# Side-chain swaps in a minibinder against a DddA-like deaminase

The target came from a Streptomyces DddA-like double-stranded DNA deaminase toxin, and may be one domain of it: MVAGATPVLVHNCNPLDGIADELAGSKLTTGQVVDDAGNKVGAPVSSGENGSFVQVRDALRKSGVPQDAAGGFAAASHVETKIASAMRSNGVQRATVVINNSDGVCSGPYSCMTGVSAILPRGSSLTSFWRTGEGWHGVTMLGGG

The starting design was a 77-residue minibinder: NKYPSDKEIENILLPIALTVKSKKAKEEMAEAIRQRKNPKAIILTFPDDYDKSSITLEFDDGTKFKFSFKGDKLYKV

Predicted starting complex, target first:
């Protein structure tokens, strides 16, 4: 999972169509990390207060991001922050994930984008791709340090 | 610590390097990063209608620089 020619995946999103189809069957928001050739890396990661939620929540609290209206860190339940937490723990500088949420990655002070930026160090990034009715969209979220 | 080096700029643009074929467009993106210094995100839009493709650089201060594609071909099934 080391940096490579990830831009090929952005320009040619067709290899990701099969992954998007598989994820569309999942009830929860789900993400699949891929390498620069579009091959799956590891198991899918789902949203919710499961898996690494506690670890991500603790990382967000330590980083100083604001608590949401319920006094918690709702972003910790999100696929992107769980992946970012794993990236930091394993020293992974770059990763790409395909998600099944056609609305993409949310933004704002309590969002996945804020959470990912707070978790990842400067120089690291996470790229999330999702399919819509009009094609493919993505965002590369840059670590803040 | 908030001013990206040339190497950091290269790494920031690496995810789109093969997609953005125009050397001039790459240099304009790099220059936008140099002048703004704190990129936050790169927003990628690659619709089935290739002429509507775009890449937007988003910075911590809310500034967005949008780059549209022409002449490039997107792979289609």
């Amino acid at each position: 999972m080391v940096a490579g020619a990830t831009p090929v995946l952005v320009h040619n999103c067709n290899p990701l169509d099969g992954i998007a189809d598989e994820l569309a069957g999942s009830k929860l928001t789900t993400g699949q990390v891929v390498d620069d050739a579009g091959n799956k890396v590891g198991a899918p990661v789902s949203s919710g207060e499961n898996g690494s939620f506690v670890q991500v929540r603790d990382a967000l609290r330590k980083s100083g991001v604001p608590q949401d209206a319920a006094g918690g860190f709702a972003a910790a339940s999100h696929v992107e922050t769980k992946i970012a937490s794993a990236m930091r723990s394993n020293g992974v500088q770059r990763a790409t994930v395909v998600i099944n949420n056609s609305d993409g990655v949310c933004s704002g002070p309590y969002s996945c984008m804020t959470g990912v930026s707070a978790i990842l160090p400067r120089g690291s990034s996470l790229t999330s791709f999702w399919r819509t009715g009009e094609g493919w969209h993505g965002v590369t979220m840059l670590g803040g340090g | 610590n908030k001013y990206p080096s040339d190497k950091e700029i290269e790494n920031i643009l690496l995810p789109i390097a093969l997609t953005v074929k125009s050397k001039k467009a790459k240099e304009e993106m790099a220059e936008a990063i140099r002048q703004r210094k704190n990129p936050k995100a790169i927003i990628l839009t690659f619709p089935d209608d290739y002429d509507k493709s775009s890449i937007t650089l988003e910075f911590d201060d809310g500034t967005k620089f949008k780059f549209s594609f022409k002449g490039d071909k997107l792979y289609k099934v």

At the site, the binder's first strand paired backbone to backbone with the target strand running from W136 to L142, while its first helix reached target R94 and R122. The structures and every gain or loss in binding were computed, and none was checked by experiment.

Each mutant was built from and compared with the parent sequence, the best design up to that point. All swaps were in the binder, and target residues are labelled as such.

## 1. P15->T + I43->Q

This mutant scored far below the starting design, which remained the parent sequence. P15 and I43 had only brushed the target, and the mutant could not be placed reliably, so contacts did not explain the drop.

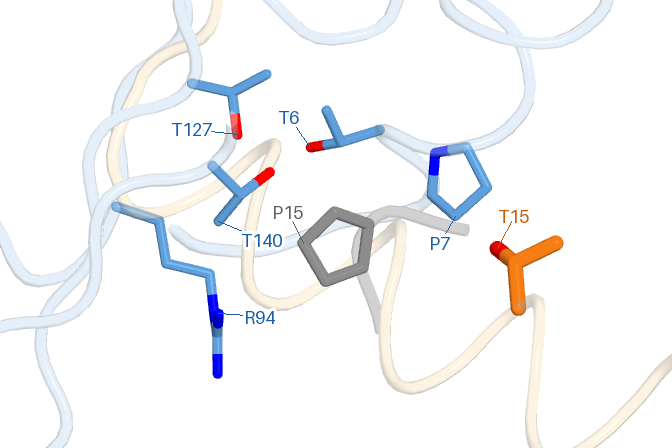
P15->T near target T6, P7 and R94, with the old side chain gray, the new one orange and target residues blue. These views use one predicted model apiece and draw its polar contacts as dashes; the description keeps to bonds found in a majority of the models.

## 2. D48->G + Y75->I

These swaps were predicted to weaken binding greatly and were dropped. The backbone hydrogen bond from D48 to target E134 disappeared, the binder shifted, and I42 and L44 lost their packing on target T140 and F129, respectively. Position 75 made no lasting contact either way. Glycine may have loosened the loop after the pairing strand.

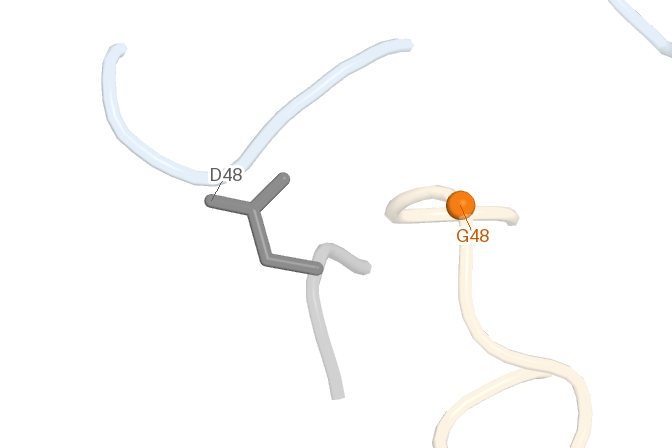
D48->G, with no target residue near enough to draw.

## 3. T19->Y + L44->N

The pair was predicted to destabilize the complex severely, and the parent sequence stood. T19 had rested on target H11, and L44 on target F129 and G138. No dependable binding mode emerged. Asparagine may have been too small to cover F129, or tyrosine too bulky at 19.

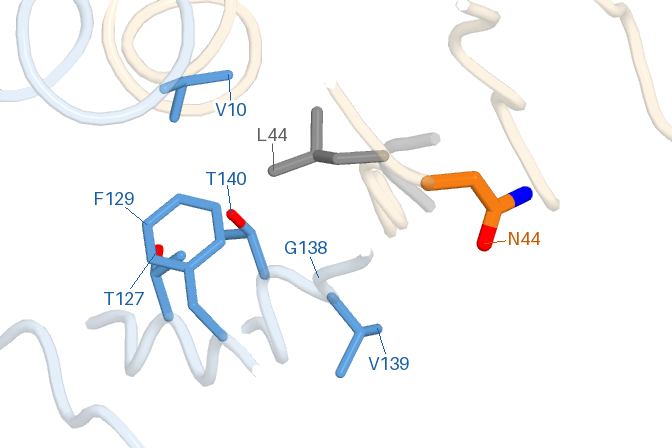
L44->N beside target F129, G138 and T140.

## 4. N11->G + K40->E

This mutant scored far below the parent sequence and was discarded. N11 had grazed target Q93 and R94, and K40 had shared a backbone hydrogen bond with target L142. The new placement was uncertain, though glycine's tendency to loosen helices offered one possible cause.

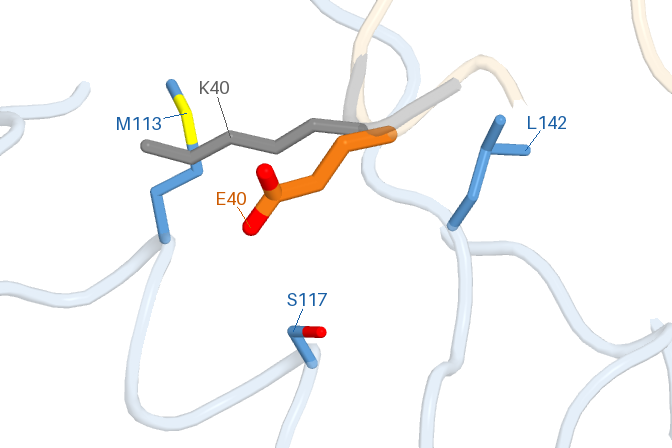
K40->E near target M113, S117 and L142.

## 5. P39->L + T45->N

Together these were predicted to strengthen binding, and both entered the parent sequence. Leucine kept proline's packing against target L142, while N45 hydrogen-bonded to target H137, which threonine had only leaned on. Either the new polar bond or a better hydrophobic fit could have helped.

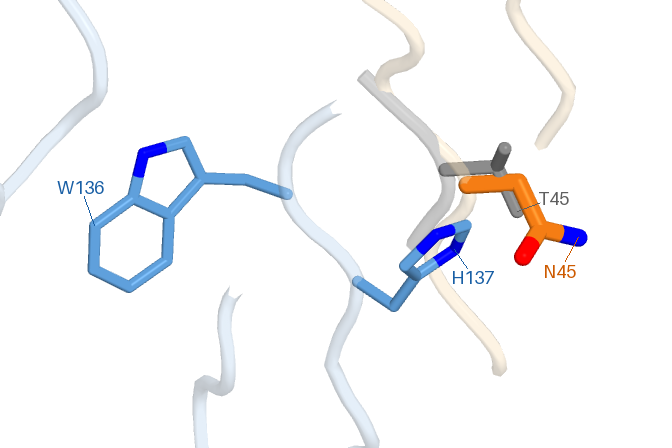
T45->N beside target W136 and H137.

## 6. K7->L + I42->Q

Binding was predicted to weaken sharply, so neither swap was kept. K7 had no lasting target contact, but I42 had both packed against target T140 and paired with its backbone. The mutant had no trustworthy placement, perhaps because polar glutamine replaced a hydrophobic residue well suited to strands.

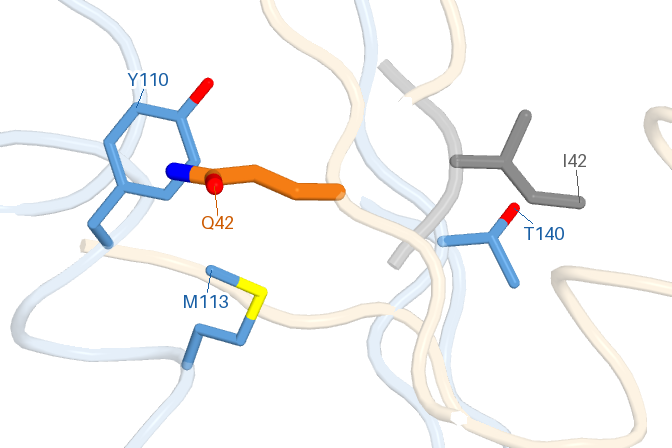
I42->Q near target Y110, M113 and T140.

## 7. P4->Y + K73->R

This mutant scored above the parent sequence and replaced it. Proline had only skimmed target R122, whereas tyrosine packed against it. Position 73 stayed off the interface. Aromatic rings sit well against arginine's flat guanidinium group, making Y4 the likelier contributor, though it was never tested alone.

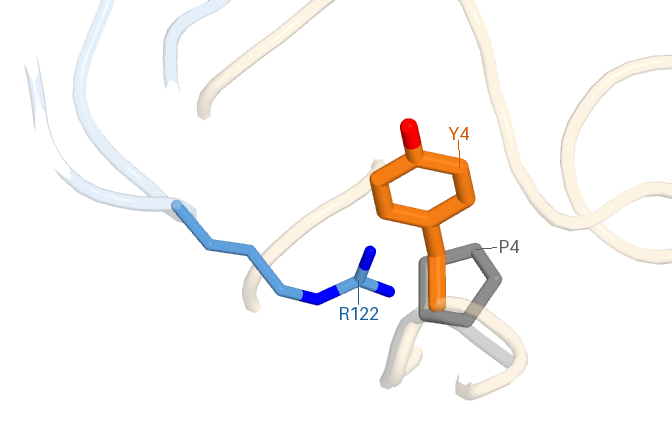
P4->Y beside target R122.

## 8. K2->R + L39->Y

The swaps were predicted to destabilize the complex greatly and were left behind. R2 kept a backbone hydrogen bond to target R122 but pressed a like charge against it. Y39 still packed on target L142. Elsewhere, T19 lost its hydrogen bond to target L9, and F46 moved from target L9 to V10. Repulsion, crowding at 39, or both could have been responsible.

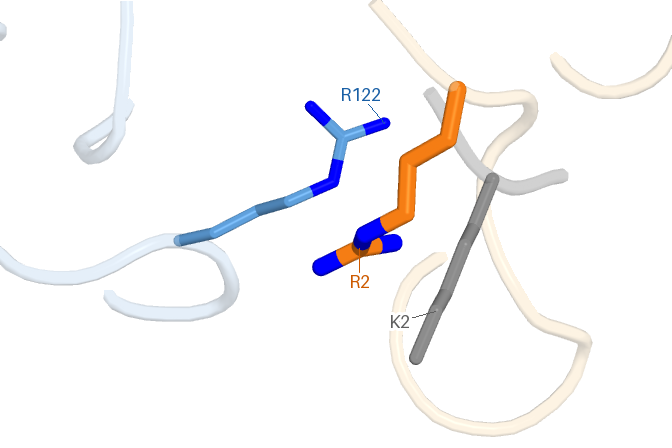
K2->R beside target R122.

## 9. P15->R + F46->V

This pair scored far below the parent sequence, which held. Where proline had made only light contact, R15 hydrogen-bonded to target S125 but lay against positively charged target R94. V46 retained phenylalanine's contacts, while L14, T19 and L44 lost theirs with target R94, L9 and F129, respectively. Repulsion may have unsettled the helix.

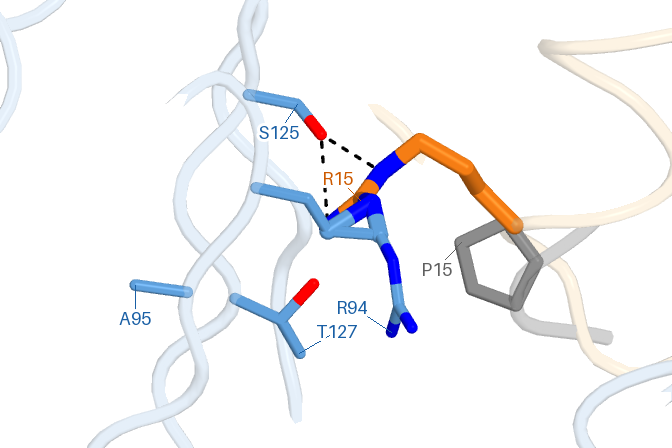
P15->R near target R94, S125 and T127.

## 10. L44->H + G71->K

The combination was predicted to stabilize the complex and became the parent sequence. H44 preserved leucine's contacts with target F129 and G138, adding packing on target V139 and a hydrogen bond to target T140. Its ring plausibly supplied both polarity and a breadth that asparagine had lacked, although K71, away from the interface, could also have contributed. E8 and F46 gained packing on target R122 and W136, respectively, while T19 lost its bond to target L9.

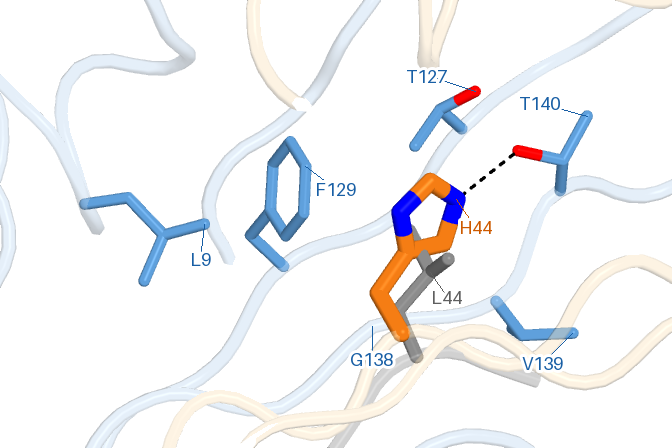
L44->H among target F129, G138, V139 and T140.

## 11. K37->R + F46->A

This mutant scored below the parent sequence and was set aside. R37 gained a backbone hydrogen bond to target R122, but E8 lost its salt bridge and packing there. A46 still touched target L9 and W136, though a methyl group presumably buried less surface than a ring.

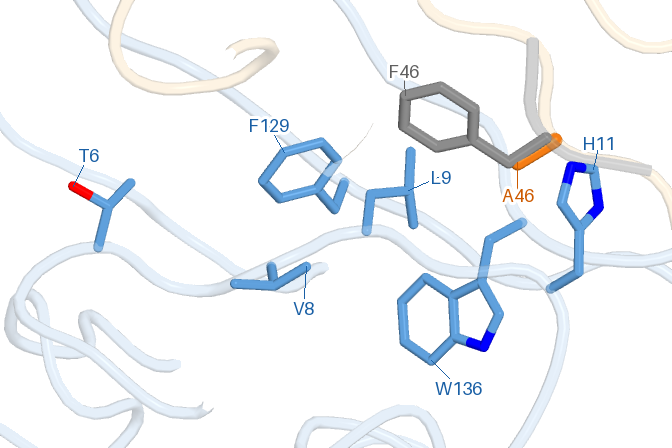
F46->A near target L9, F129 and W136.

## 12. L18->R + K40->N

Predicted binding was essentially unchanged, and the parent sequence stayed. R18 gave up leucine's packing on target A5 and merely grazed target D36. N40, like lysine, lightly touched target M113, T140 and L142. Neither side chain appeared to carry much of the interface.

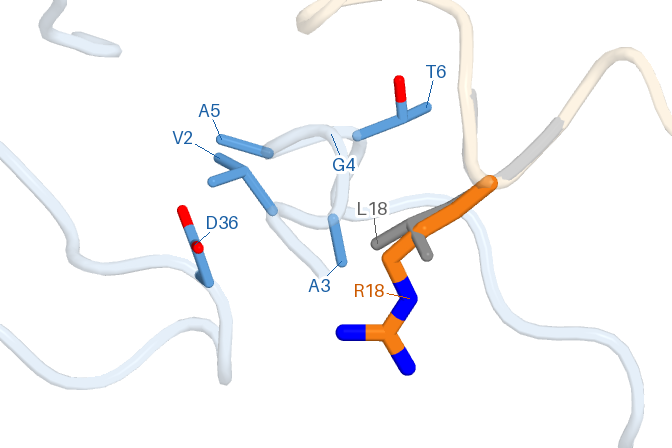
L18->R near target A5, T6 and D36.

## 13. N1->Q + E8->Q

The mutant scored about level with the parent sequence and was not adopted. Q8 lost the salt bridge to target R122 and settled against target G123. Meanwhile Q1, N38 and the backbone of K37 formed hydrogen bonds to that arginine, which may have compensated.

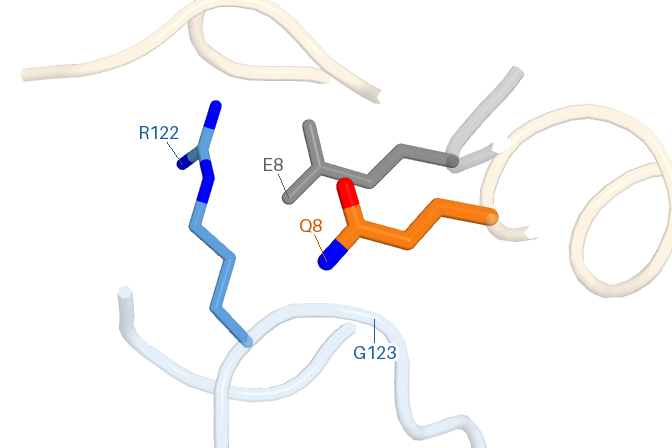
E8->Q beside target R122 and G123.

## 14. K23->E + P47->G

These swaps were predicted to weaken binding and went no further. Position 23 made no lasting contact and position 47 only faint ones, yet neighboring D48 lost its backbone bond to target E134, and E8 its packing on target R122. Trading rigid proline for glycine may have frayed the strand's end.

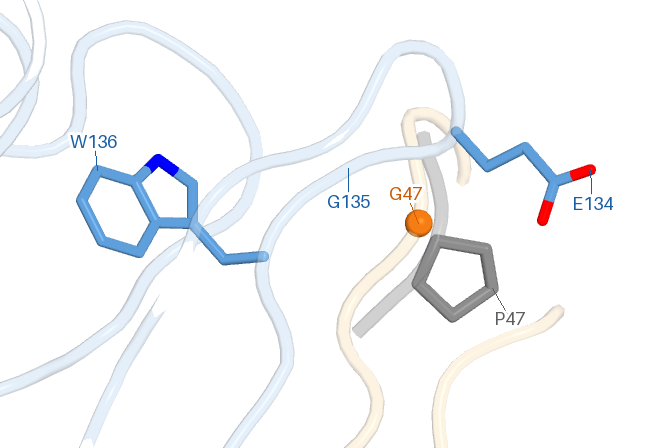
P47->G near target E134, G135 and W136.

## 15. P15->W + L39->Y

The parent sequence scored far above this mutant and was retained. P15 had nestled against target R94, and L39 against target L142. With no reliable model of the new complex, crowding by the large rings remained a guess, although both mutants containing Y39 fared very poorly.

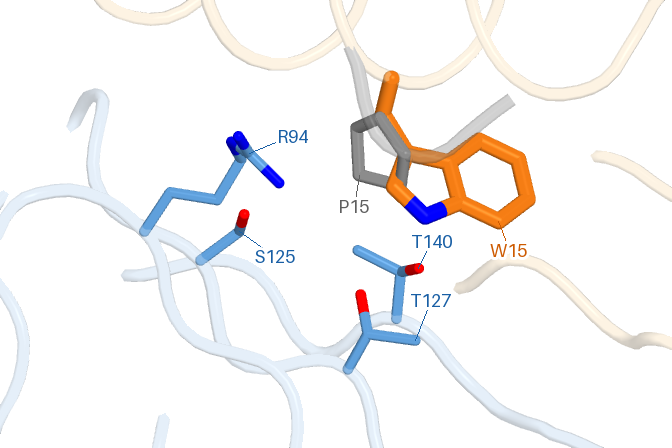
P15->W near target R94, S125, T127 and T140.

## 16. L18->Y + F46->I

The predicted stability of the complex hardly moved, leaving the parent sequence in place. Y18 traded packing on target A5 for glancing contacts. I46 stopped packing on target W136 but kept the backbone bond to it and still rested on target L9, suggesting that a sizeable aliphatic group could serve here.

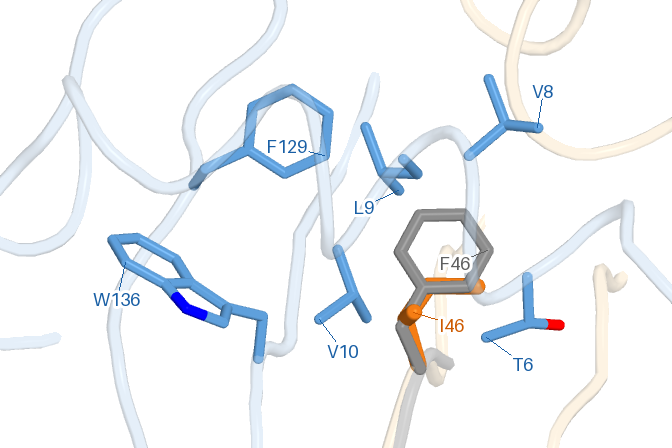
F46->I near target L9, F129 and W136.

## 17. E8->D + L18->T

This mutant roughly tied with the parent sequence and was not carried forward. The shorter D8 lay against target G123 without bridging to target R122, which gained a backbone hydrogen bond from K37. T18 left target A5 and just brushed target T6. Again, the salt bridge and leucine's packing looked dispensable.

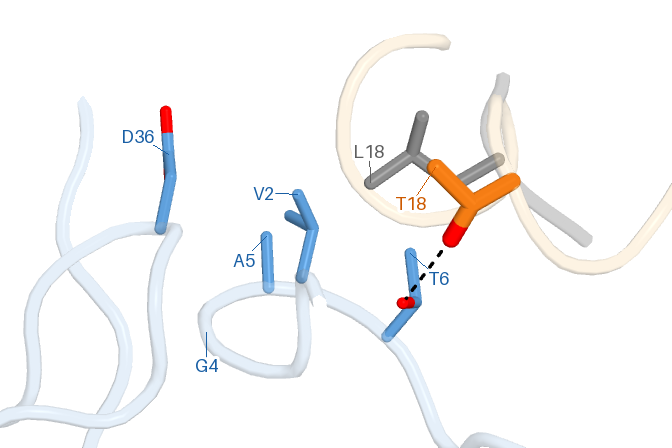
L18->T near target A5, T6 and D36.

## What this target wanted from a binder

The best design was mutant 10, which carried P4->Y + P39->L + L44->H + T45->N + G71->K + K73->R. It scored far above the start, and its interface was modelled with confidence.

Its sequence was: NKYYSDKEIENILLPIALTVKSKKAKEEMAEAIRQRKNLKAIIHNFPDDYDKSSITLEFDDGTKFKFSFKKDRLYKV

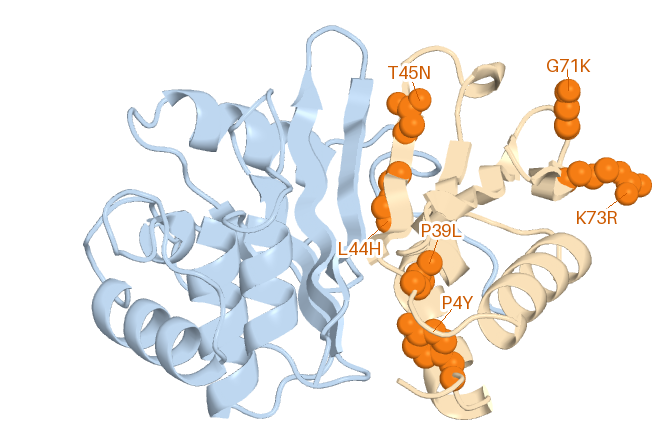
The final complex, with the target pale blue, the binder pale orange and side chains that differ from the start as orange spheres.

Because swaps came in pairs, the preferences of single positions remained inferences. Above all, the predictions favored a binder that extended the target's sheet, with backbone bonds from I42, H44, F46 and D48 to target T140, G138, W136 and E134, respectively. Along that stretch they preferred a branched hydrophobic residue at 42, a ring able to pack and hydrogen-bond at 44, a polar partner for target H137 at 45, and phenylalanine or isoleucine at 46.

Around the strand, they favored leucine at 39 against target L142, compact proline at 15 beside target R94, and an aromatic ring at 4 against target R122. Position 8 accepted other acidic or polar residues, and position 18 tolerated widely different ones.

The predictions argued against glycine at 47 or 48, tyrosine at 39, glutamine at 42, replacing P15, and pressing an arginine side chain against target R94 or R122.